Engineer: The target is the regulatory protein ArsR from Lunatibacter salilacus: MRLTRFNLSIGTQLMKALGDEARLRVLNLLINRGPMTISDLEHILDFTQTKTSRHVTYLKNSGMLTFQKLDQWVIYMIKDEVYEVINRFIDFVEKDATLKNDLEVYETLHTNRELAKNKISAHRWQQLRNI

The starting antibody Fv is: VH: QVQLQQSGAELMNPGASVKISCKSTGYYSTINIIEWVKQRPGHGLEWMGEIFLRLGVVNHNEKFKGKAIFTADASSNTAYMELSSLTSEDSAVYYCARFVPYGGKIATYWGQGTLVTVSA VL: DVLMTQTPLSLPVSLGDQASISCRSSQTLLNDNGNNLLEWYLQKPGQSPKLLIYKASNRASGVPDRVSGSGSGTDFTLKISRVEAEDLGVYYCFQTLELPYTFGGGTKLEIK

Folding the sequences together gives this model.
């Protein structure tokens, strides 16, 4: 496991992607709670579908997220190449009250089986093994 | 540097239960899977099952369903395997291994193994 | 379950020899993405297994060029071009296409 070396242009693009509170909230959930759907993110963050889709699409197009289809679900996750950079940045802000609250909302919804990711069978999750 | 540290050797009576821990340290990715592998003396390796550390999702080898239970504490990056109703056939070294897919590549890290001995 | 058959069970060699180990699966290991989900591990005495090859032919980090994997579908081969003392131990193939994942029976590479 190694960080990909980035040139100045790619590094700047990553910093721009990190420079938005909504996108940091998305990244914090994906780092700390694993892959999930856009509908999961909008329910946890209390974003509109349009706002959620815009920020997830920005992160995907900037090279920070990838996705996998599991049955009818589209599961988003952080690309391995940028994982270490994102994780280190999230560590700097981990004590933020909004970020902590987002994780608590996740735990409540997940425990109550209200997330789309709760509906994916255990067998289907193994497909992530081979991305 | 990724490392897996397993709990120490166990000497057990038949019919008892034992819980083995596997603590993962070092760098992480979004997908972290802990595999459990059994190796009896004079036998090869046998896959027991896996847990997705952050998700808590478990896949069992049906042969070990009812014998082994897999759990995790994601906040401490520790996976557990509990073996129940121990018999002499459960005497083995048990390994945990961390599987990390990234960028089309695979990284796999192994614990040192935990010897479980069940008295006859 | 996918049956994994390794041959030979024991492979005595002299240092510097070429070694070749076969692994056959009871069904194809080729997934929908065109990858063969076959791994090779080496276990030295008293040690944990170490990944050598993944996806049939890709060397893991730190594995020397003299170790190579080939094959597709149901027939796979591990080759060591010039055996060194550090190559001695038991080699296992391992499939991850179908649950439950299964190991081959092992091949012991040892000095004549």
């Amino acid at each position: 496991m190694r960080l990909t070396r980035f040139n100045l242009s790619i590094g700047t693009q990553l910093m721009k992607a990190l420079g938005d509170e909504a996108r940091l909230r998305v990244l914090n959930l994906l780092i700390n709670r694993g892959p999930m759907t856009i509908s999961d993110l909008e329910h946890i963050l209390d974003f509109t579908q349009t706002k959620t889709s815009r920020h997830v699409t920005y992160l995907k197009n900037s090279g920070m997220l990838t996705f996998q289809k599991l049955d009818q679900w589209v599961i988003y996750m952080i690309k391995d190449e940028v994982y270490e950079v994102i994780n280190r940045f999230i560590d700097f802000v981990e004590k933020d009250a909004t970020l902590k609250n987002d994780l608590e909302v996740y735990e409540t919804l997940h425990t109550n089986r209200e997330l789309a990711k709760n509906k994916i069978s255990a067998h289907r999750w193994q497909q992530l093994r081979n991305i | 540097q990724v490392q897996l540290q397993q709990s120490g050797a166990e000497l057990m009576n038949p019919g008892a239960s034992v819980k083995i821990s596997c603590k993962s340290t070092g760098y992480y990715s979004t997908i972290n899977i802990i595999e459990w592998v059994k190796q009896r003396p004079g036998h090869g390796l046998e896959w027991m099952g896996e847990i997705f550390l952050r998700l808590g999702v478990v896949n069992h080898n049906e042969k070990f369903k009812g014998k082994a239970i897999f759990t995790a504490d994601a906040s401490s990056n520790t996976a557990y395997m509990e073996l129940s109703s121990l018999t002499s056939e459960d005497s083995a070294v048990y390994y945990c291994a961390r599987f990390v897919p990234y960028g089309g590549k695979i990284a796999t890290y192994w614990g040192q193994g935990t010897l479980v001995t069940v008295s006859a | 379950d996918v049956l994994m058959t390794q041959t030979p069970l024991s492979l005595p060699v002299s240092l510097g020899d070429q070694a070749s180990i076969s692994c056959r699966s009871s069904q194809t290991l080729l997934n929908d993405n065109g990858n063969n989900l076959l791994e090779w591990y080496l276990q030295k005495p008293g040690q944990s297994p170490k990944l050598l090859i993944y996806k049939a032919s890709n060397r893991a980090s730190g594995v020397p060029d003299r170790v190579s994997g080939s094959g597709s579908g149901t027939d796979f081969t591990l080759k060591i071009s010039r055996v060194e003392a550090e190559d001695l131990g038991v080699y296992y193939c391992f499939q991850t296409l179908e649950l439950p994942y299964t190991f081959g029976g092992g091949t012991k590479l040892e000095i004549k």

Where do they meet?

Analyst: Largely around target Arg129, which forms salt bridges with HC Glu35 and HC Glu50. Nearby, HC Phe52 lies against target Trp125, while other heavy-chain residues reach target Met1, Pro35 and Asp80. HC and LC mark the heavy and light chains, unprefixed residues are the target's, and each chain is numbered sequentially. All structures and binding outcomes here are computed, not measured.

Engineer: Is the HC Tyr102→Ile design a stronger binder?

Analyst: No, it's predicted to be weaker. The CDR-H3 tyrosine touches Met1 and Asp80, whereas isoleucine keeps only Met1, probably because it lacks the ring's reach.

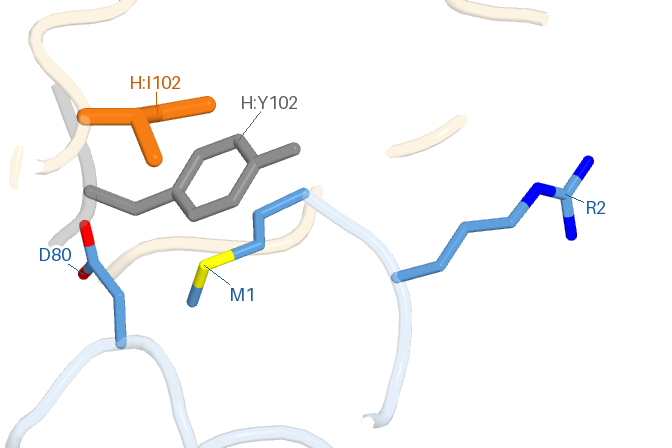
HC Tyr102→Ile beside Met1, Arg2 and Asp80, with the old side chain gray, the new one orange and target residues blue. Here and below, any dashes link polar atoms that lie close in one sampled model; the text counts only contacts that most of the models share.

Engineer: Briefly, what does HC Tyr28→Phe/LC Leu37→Ile do?

Analyst: It improves predicted binding, making this design the parent, the one further mutations build on. In CDR-H1, the ring loses its hydroxyl and grazes Glu84 as well as Tyr83. In CDR-L1, isoleucine gives up leucine's contact with Asn130. These contacts don't explain the gain, and neither mutation can be credited alone.

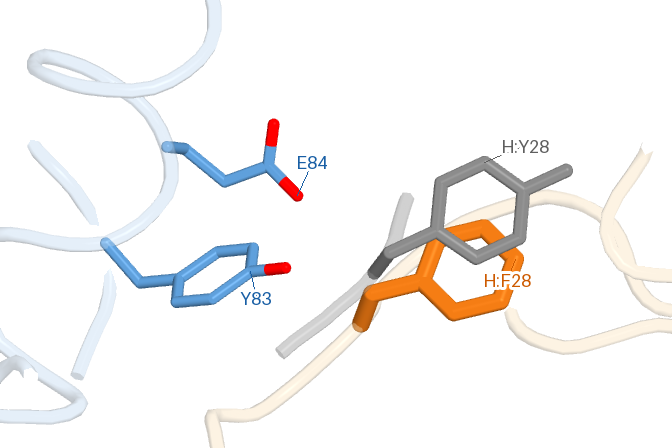
HC Tyr28→Phe near Tyr83 and Glu84.

Engineer: Classify HC Pro101→Arg as affinity-enhancing, affinity-reducing or neutral.

Analyst: Strongly affinity-reducing, as modelled. The CDR-H3 proline brushes Arg129 and Ile131. Arginine only skims Asn130 and Ile131, and HC Phe99 loses Arg129, though other contacts form. Proline's rigid ring may be shaping the loop, and positive charge may be unwelcome beside Arg129.

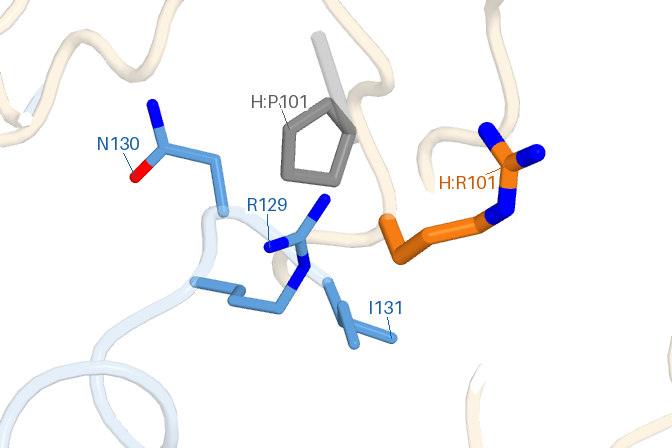
HC Pro101→Arg with Arg129, Asn130 and Ile131.

Engineer: Is HC Phe52→Lys/HC Asn59→Arg predicted to strengthen or weaken binding?

Analyst: Predicted to weaken it greatly. In the parent's CDR-H2, phenylalanine rests on Trp125 and asparagine hydrogen-bonds to the backbone of Ala122 and His123. The variant can't be placed reliably, so its contacts are unknown. Long, charged side chains may suit this patch poorly, but either mutation could be responsible.

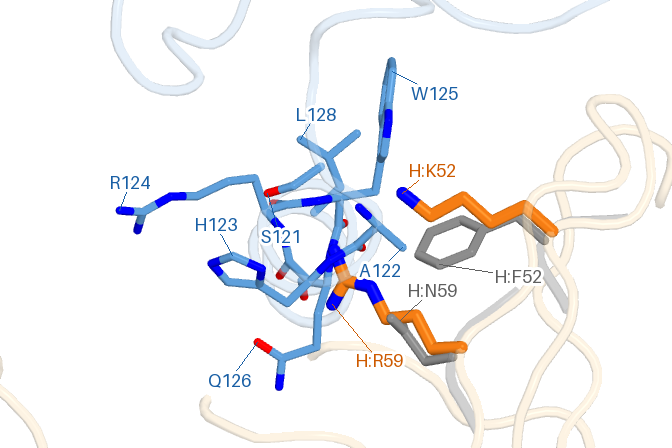
HC Phe52→Lys/HC Asn59→Arg laid onto the parent's pose, near Ala122, His123 and Trp125.

Engineer: Does HC Pro101→Tyr make a stronger binder?

Analyst: No, a weaker one in the prediction. Tyrosine hydrogen-bonds to Arg129 and packs against it and Asn130, where proline makes only light contact. Faring worse despite closer contact again suggests that proline matters for loop shape.

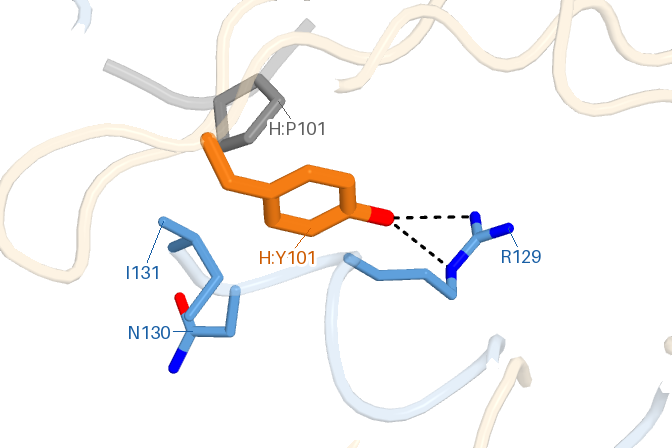
HC Pro101→Tyr with Arg129, Asn130 and Ile131.

Engineer: Briefly, HC Tyr27→Trp and binding?

Analyst: The prediction improves, and this becomes the parent. The CDR-H1 tyrosine only grazes Met1 and Glu84, while tryptophan settles against Met1, plausibly helped by its broader ring system. HC Arg54 also gains packing with Arg33, and HC Pro101 with Arg129, although HC Asn59 loses its packing with Ala122.

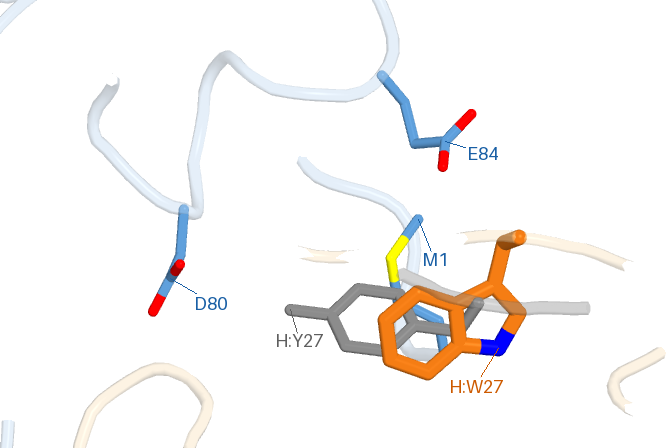
HC Tyr27→Trp near Met1, Asp80 and Glu84.

Engineer: How would you classify HC Glu35→Gln/LC Tyr101→Glu?

Analyst: As affinity-reducing, by prediction. The neutral glutamine gives up the salt bridge to Arg129. The new CDR-L3 glutamate forms its own, replacing tyrosine's packing there, and still hydrogen-bonds to Gln126. Relocating the charge apparently doesn't match the original arrangement of acid and ring, though the mutations' effects can't be separated.

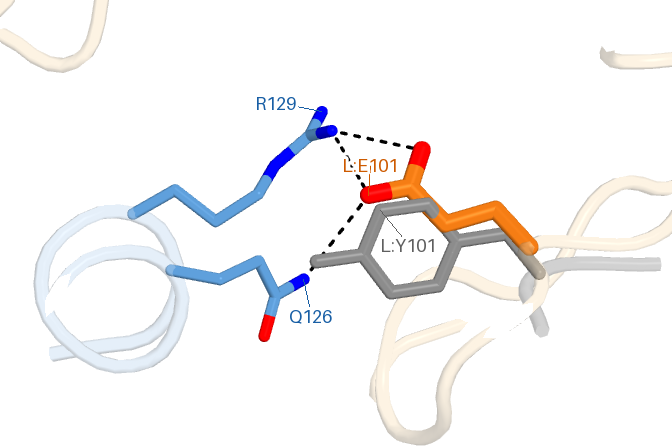
LC Tyr101→Glu with Gln126 and Arg129.

Engineer: Should HC Ile33→Asp/HC Pro101→Asp strengthen or weaken binding?

Analyst: It's predicted to weaken it severely. Both parent residues pack against Arg129, and the variant has no dependable pose. Extra acids near an arginine sound attractive, but together these may strip away nonpolar packing, loosen CDR-H3 and crowd the existing glutamates with like charge.

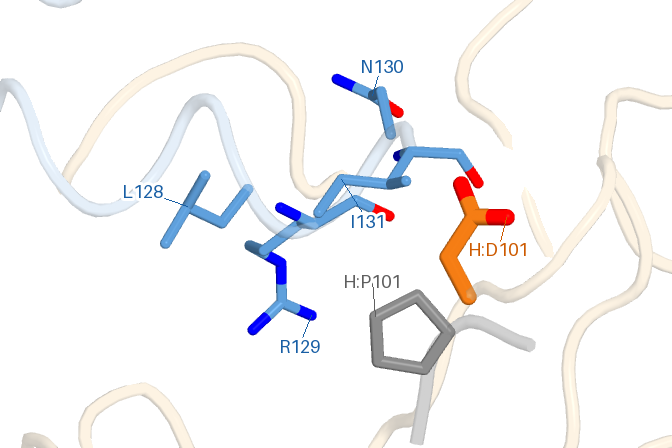
HC Pro101→Asp laid onto the parent's pose, near Leu128, Arg129, Asn130 and Ile131.

Engineer: Is the HC Thr108→Ile design a stronger binder?

Analyst: Yes, stronger as computed, and it's the new parent. Neither side chain at this CDR-H3 position touches the target consistently. HC Pro101 gains Ile131, while HC Thr30 loses a hydrogen bond to Asp80. The benefit may be indirect, through how the loop sits, but the contacts don't settle that.

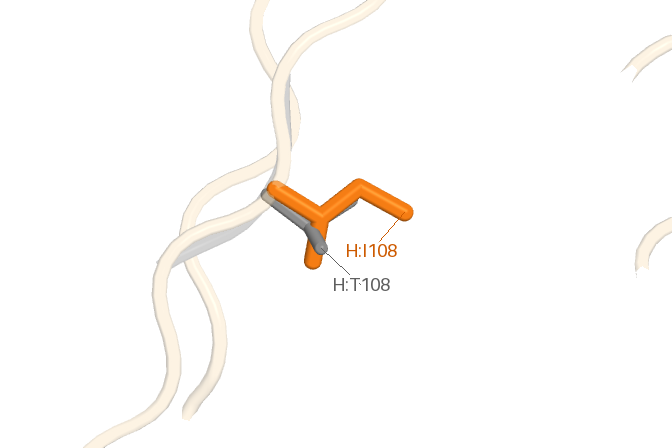
HC Thr108→Ile, with no target residue close enough to draw.

Engineer: In brief, how does HC Asn59→Phe affect binding?

Analyst: It impairs predicted binding. Asparagine touches Ala122, and phenylalanine adds His123 and Gln126. However, HC Phe52 loses Trp125, HC Val57 loses Ala122 and HC Pro101 loses Ile131. The bulky ring seems to make its contacts at the expense of existing ones.

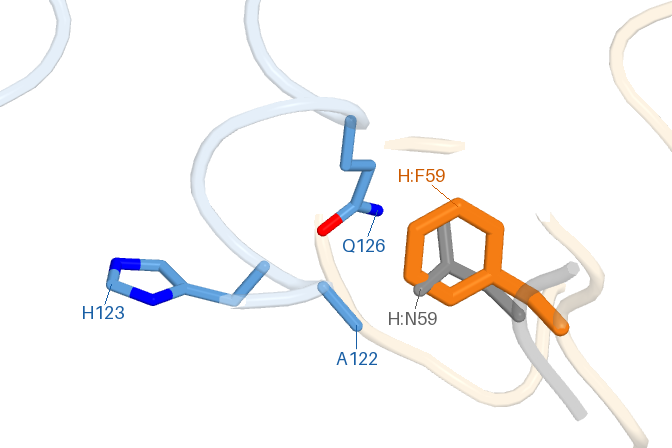
HC Asn59→Phe with Ala122, His123 and Gln126.

Engineer: Is HC Trp27→Asp affinity-enhancing, affinity-reducing or neutral?

Analyst: Sharply affinity-reducing, as predicted. In this parent tryptophan lies against Arg2, whereas aspartate merely brushes Met1 and Arg2, forming no salt bridge. HC Arg54 also loses Arg33, and HC Gly103 loses its backbone hydrogen bond to Asp80. A broad surface appears more useful here than opposite charge.

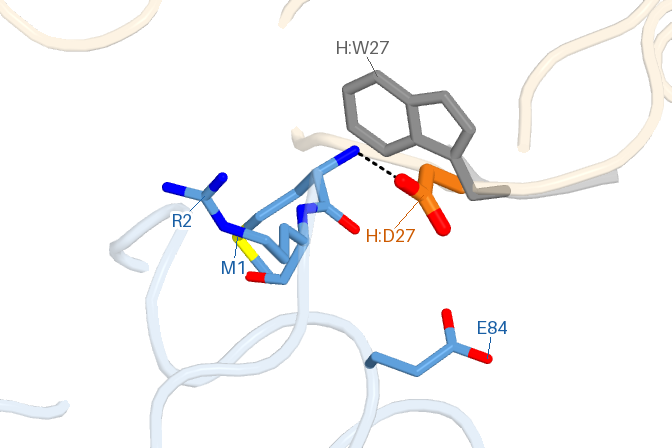
HC Trp27→Asp near Met1, Arg2 and Glu84.

Engineer: Is LC Tyr101→Phe expected to strengthen or weaken binding?

Analyst: Neither; predicted binding stays about the same, and the parent keeps tyrosine. Phenylalanine still packs against Gln126 and Arg129 but lacks the hydroxyl that bonds to Gln126. Backbone hydrogen bonds from LC Thr96 and LC Leu97 to Gln126 also go, as does the contact between HC Trp27 and Arg2. The ring probably matters more than its hydroxyl.

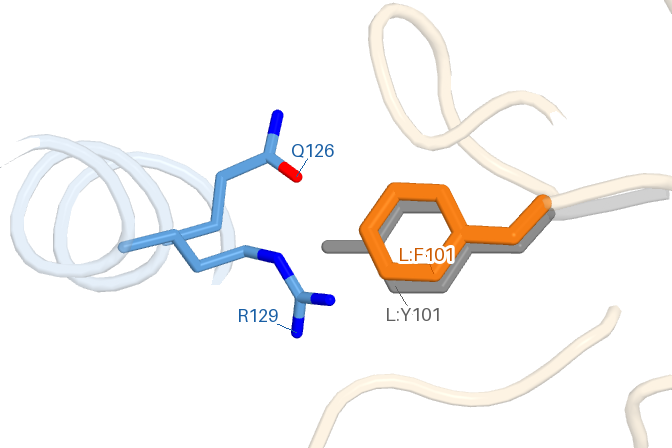
LC Tyr101→Phe with Gln126 and Arg129.

Engineer: Does HC Thr30→Lys give a stronger binder?

Analyst: No, it's predicted to be far weaker. The CDR-H1 threonine fits against Met77 and Ile78, hydrogen-bonding to the latter's backbone. Lysine keeps Met77, reaches Tyr83 and forms a salt bridge with Asp80, but loses Ile78. Packing elsewhere with Arg2, Arg33 and Arg129 suffers too, suggesting that the longer side chain disturbs the wider fit.

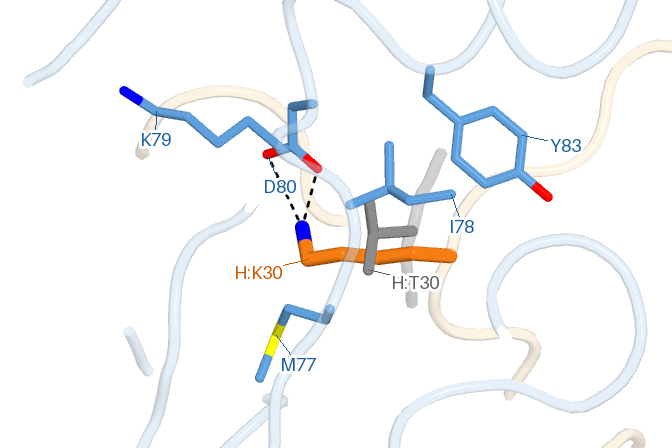
HC Thr30→Lys among Met77, Ile78, Asp80 and Tyr83.

Engineer: Briefly, HC Trp27→Tyr and binding?

Analyst: It greatly impairs predicted binding. The restored tyrosine rests on Glu84 instead of Arg2. Meanwhile HC Pro101 loses Arg129 and Ile131, and HC Tyr102 loses Asp80. Tryptophan may therefore support a pose that also seats CDR-H3.

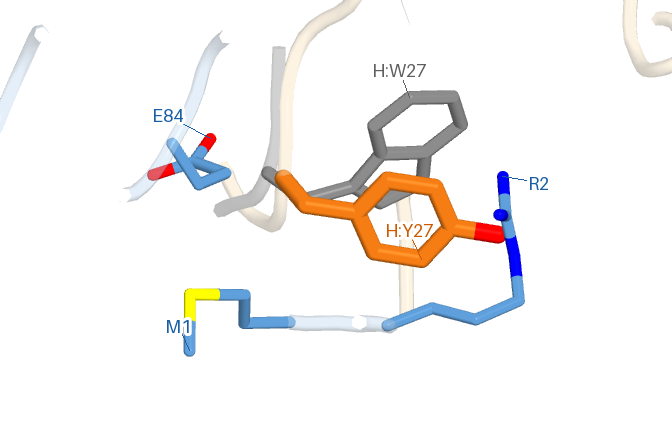
HC Trp27→Tyr near Met1, Arg2 and Glu84.

Engineer: Which design is best overall?

Analyst: The one carrying HC Tyr27→Trp/HC Tyr28→Phe/HC Thr108→Ile/LC Leu37→Ile. It's predicted to bind far better than the start, with a confidently modelled interface. Its sequence is: VH: QVQLQQSGAELMNPGASVKISCKSTGWFSTINIIEWVKQRPGHGLEWMGEIFLRLGVVNHNEKFKGKAIFTADASSNTAYMELSSLTSEDSAVYYCARFVPYGGKIAIYWGQGTLVTVSA VL: DVLMTQTPLSLPVSLGDQASISCRSSQTLLNDNGNNILEWYLQKPGQSPKLLIYKASNRASGVPDRVSGSGSGTDFTLKISRVEAEDLGVYYCFQTLELPYTFGGGTKLEIK

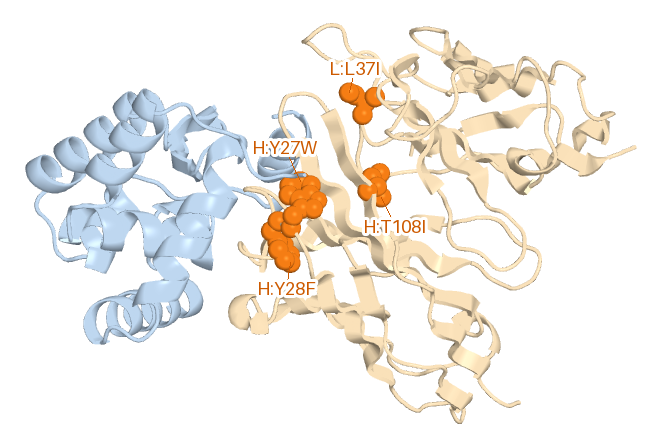
The whole final complex, target pale blue and binder pale orange, with side chains that differ from the start as orange spheres.

Engineer: What does this target want from a binder?

Analyst: The predictions favor enclosing Arg129 with the acids HC Glu35 and HC Glu50, plus packing from HC Ile33, HC Phe99, HC Pro101 and an aromatic ring at LC position 101. Trp125 is covered by nonpolar HC Phe52, HC Leu55 and HC Val57. They also favor tryptophan at HC position 27 against Arg2, small, hydrogen-bonding HC Thr30 beside Ile78, HC Tyr102 reaching Asp80, and HC Ile108 away from the contact surface.

They argue against replacing HC Pro101, putting bulky side chains at HC positions 30 or 59, and trading packing residues for charged ones. A new salt bridge or hydrogen bond is no assurance of better predicted binding, so check what the rest of the interface gives up for it.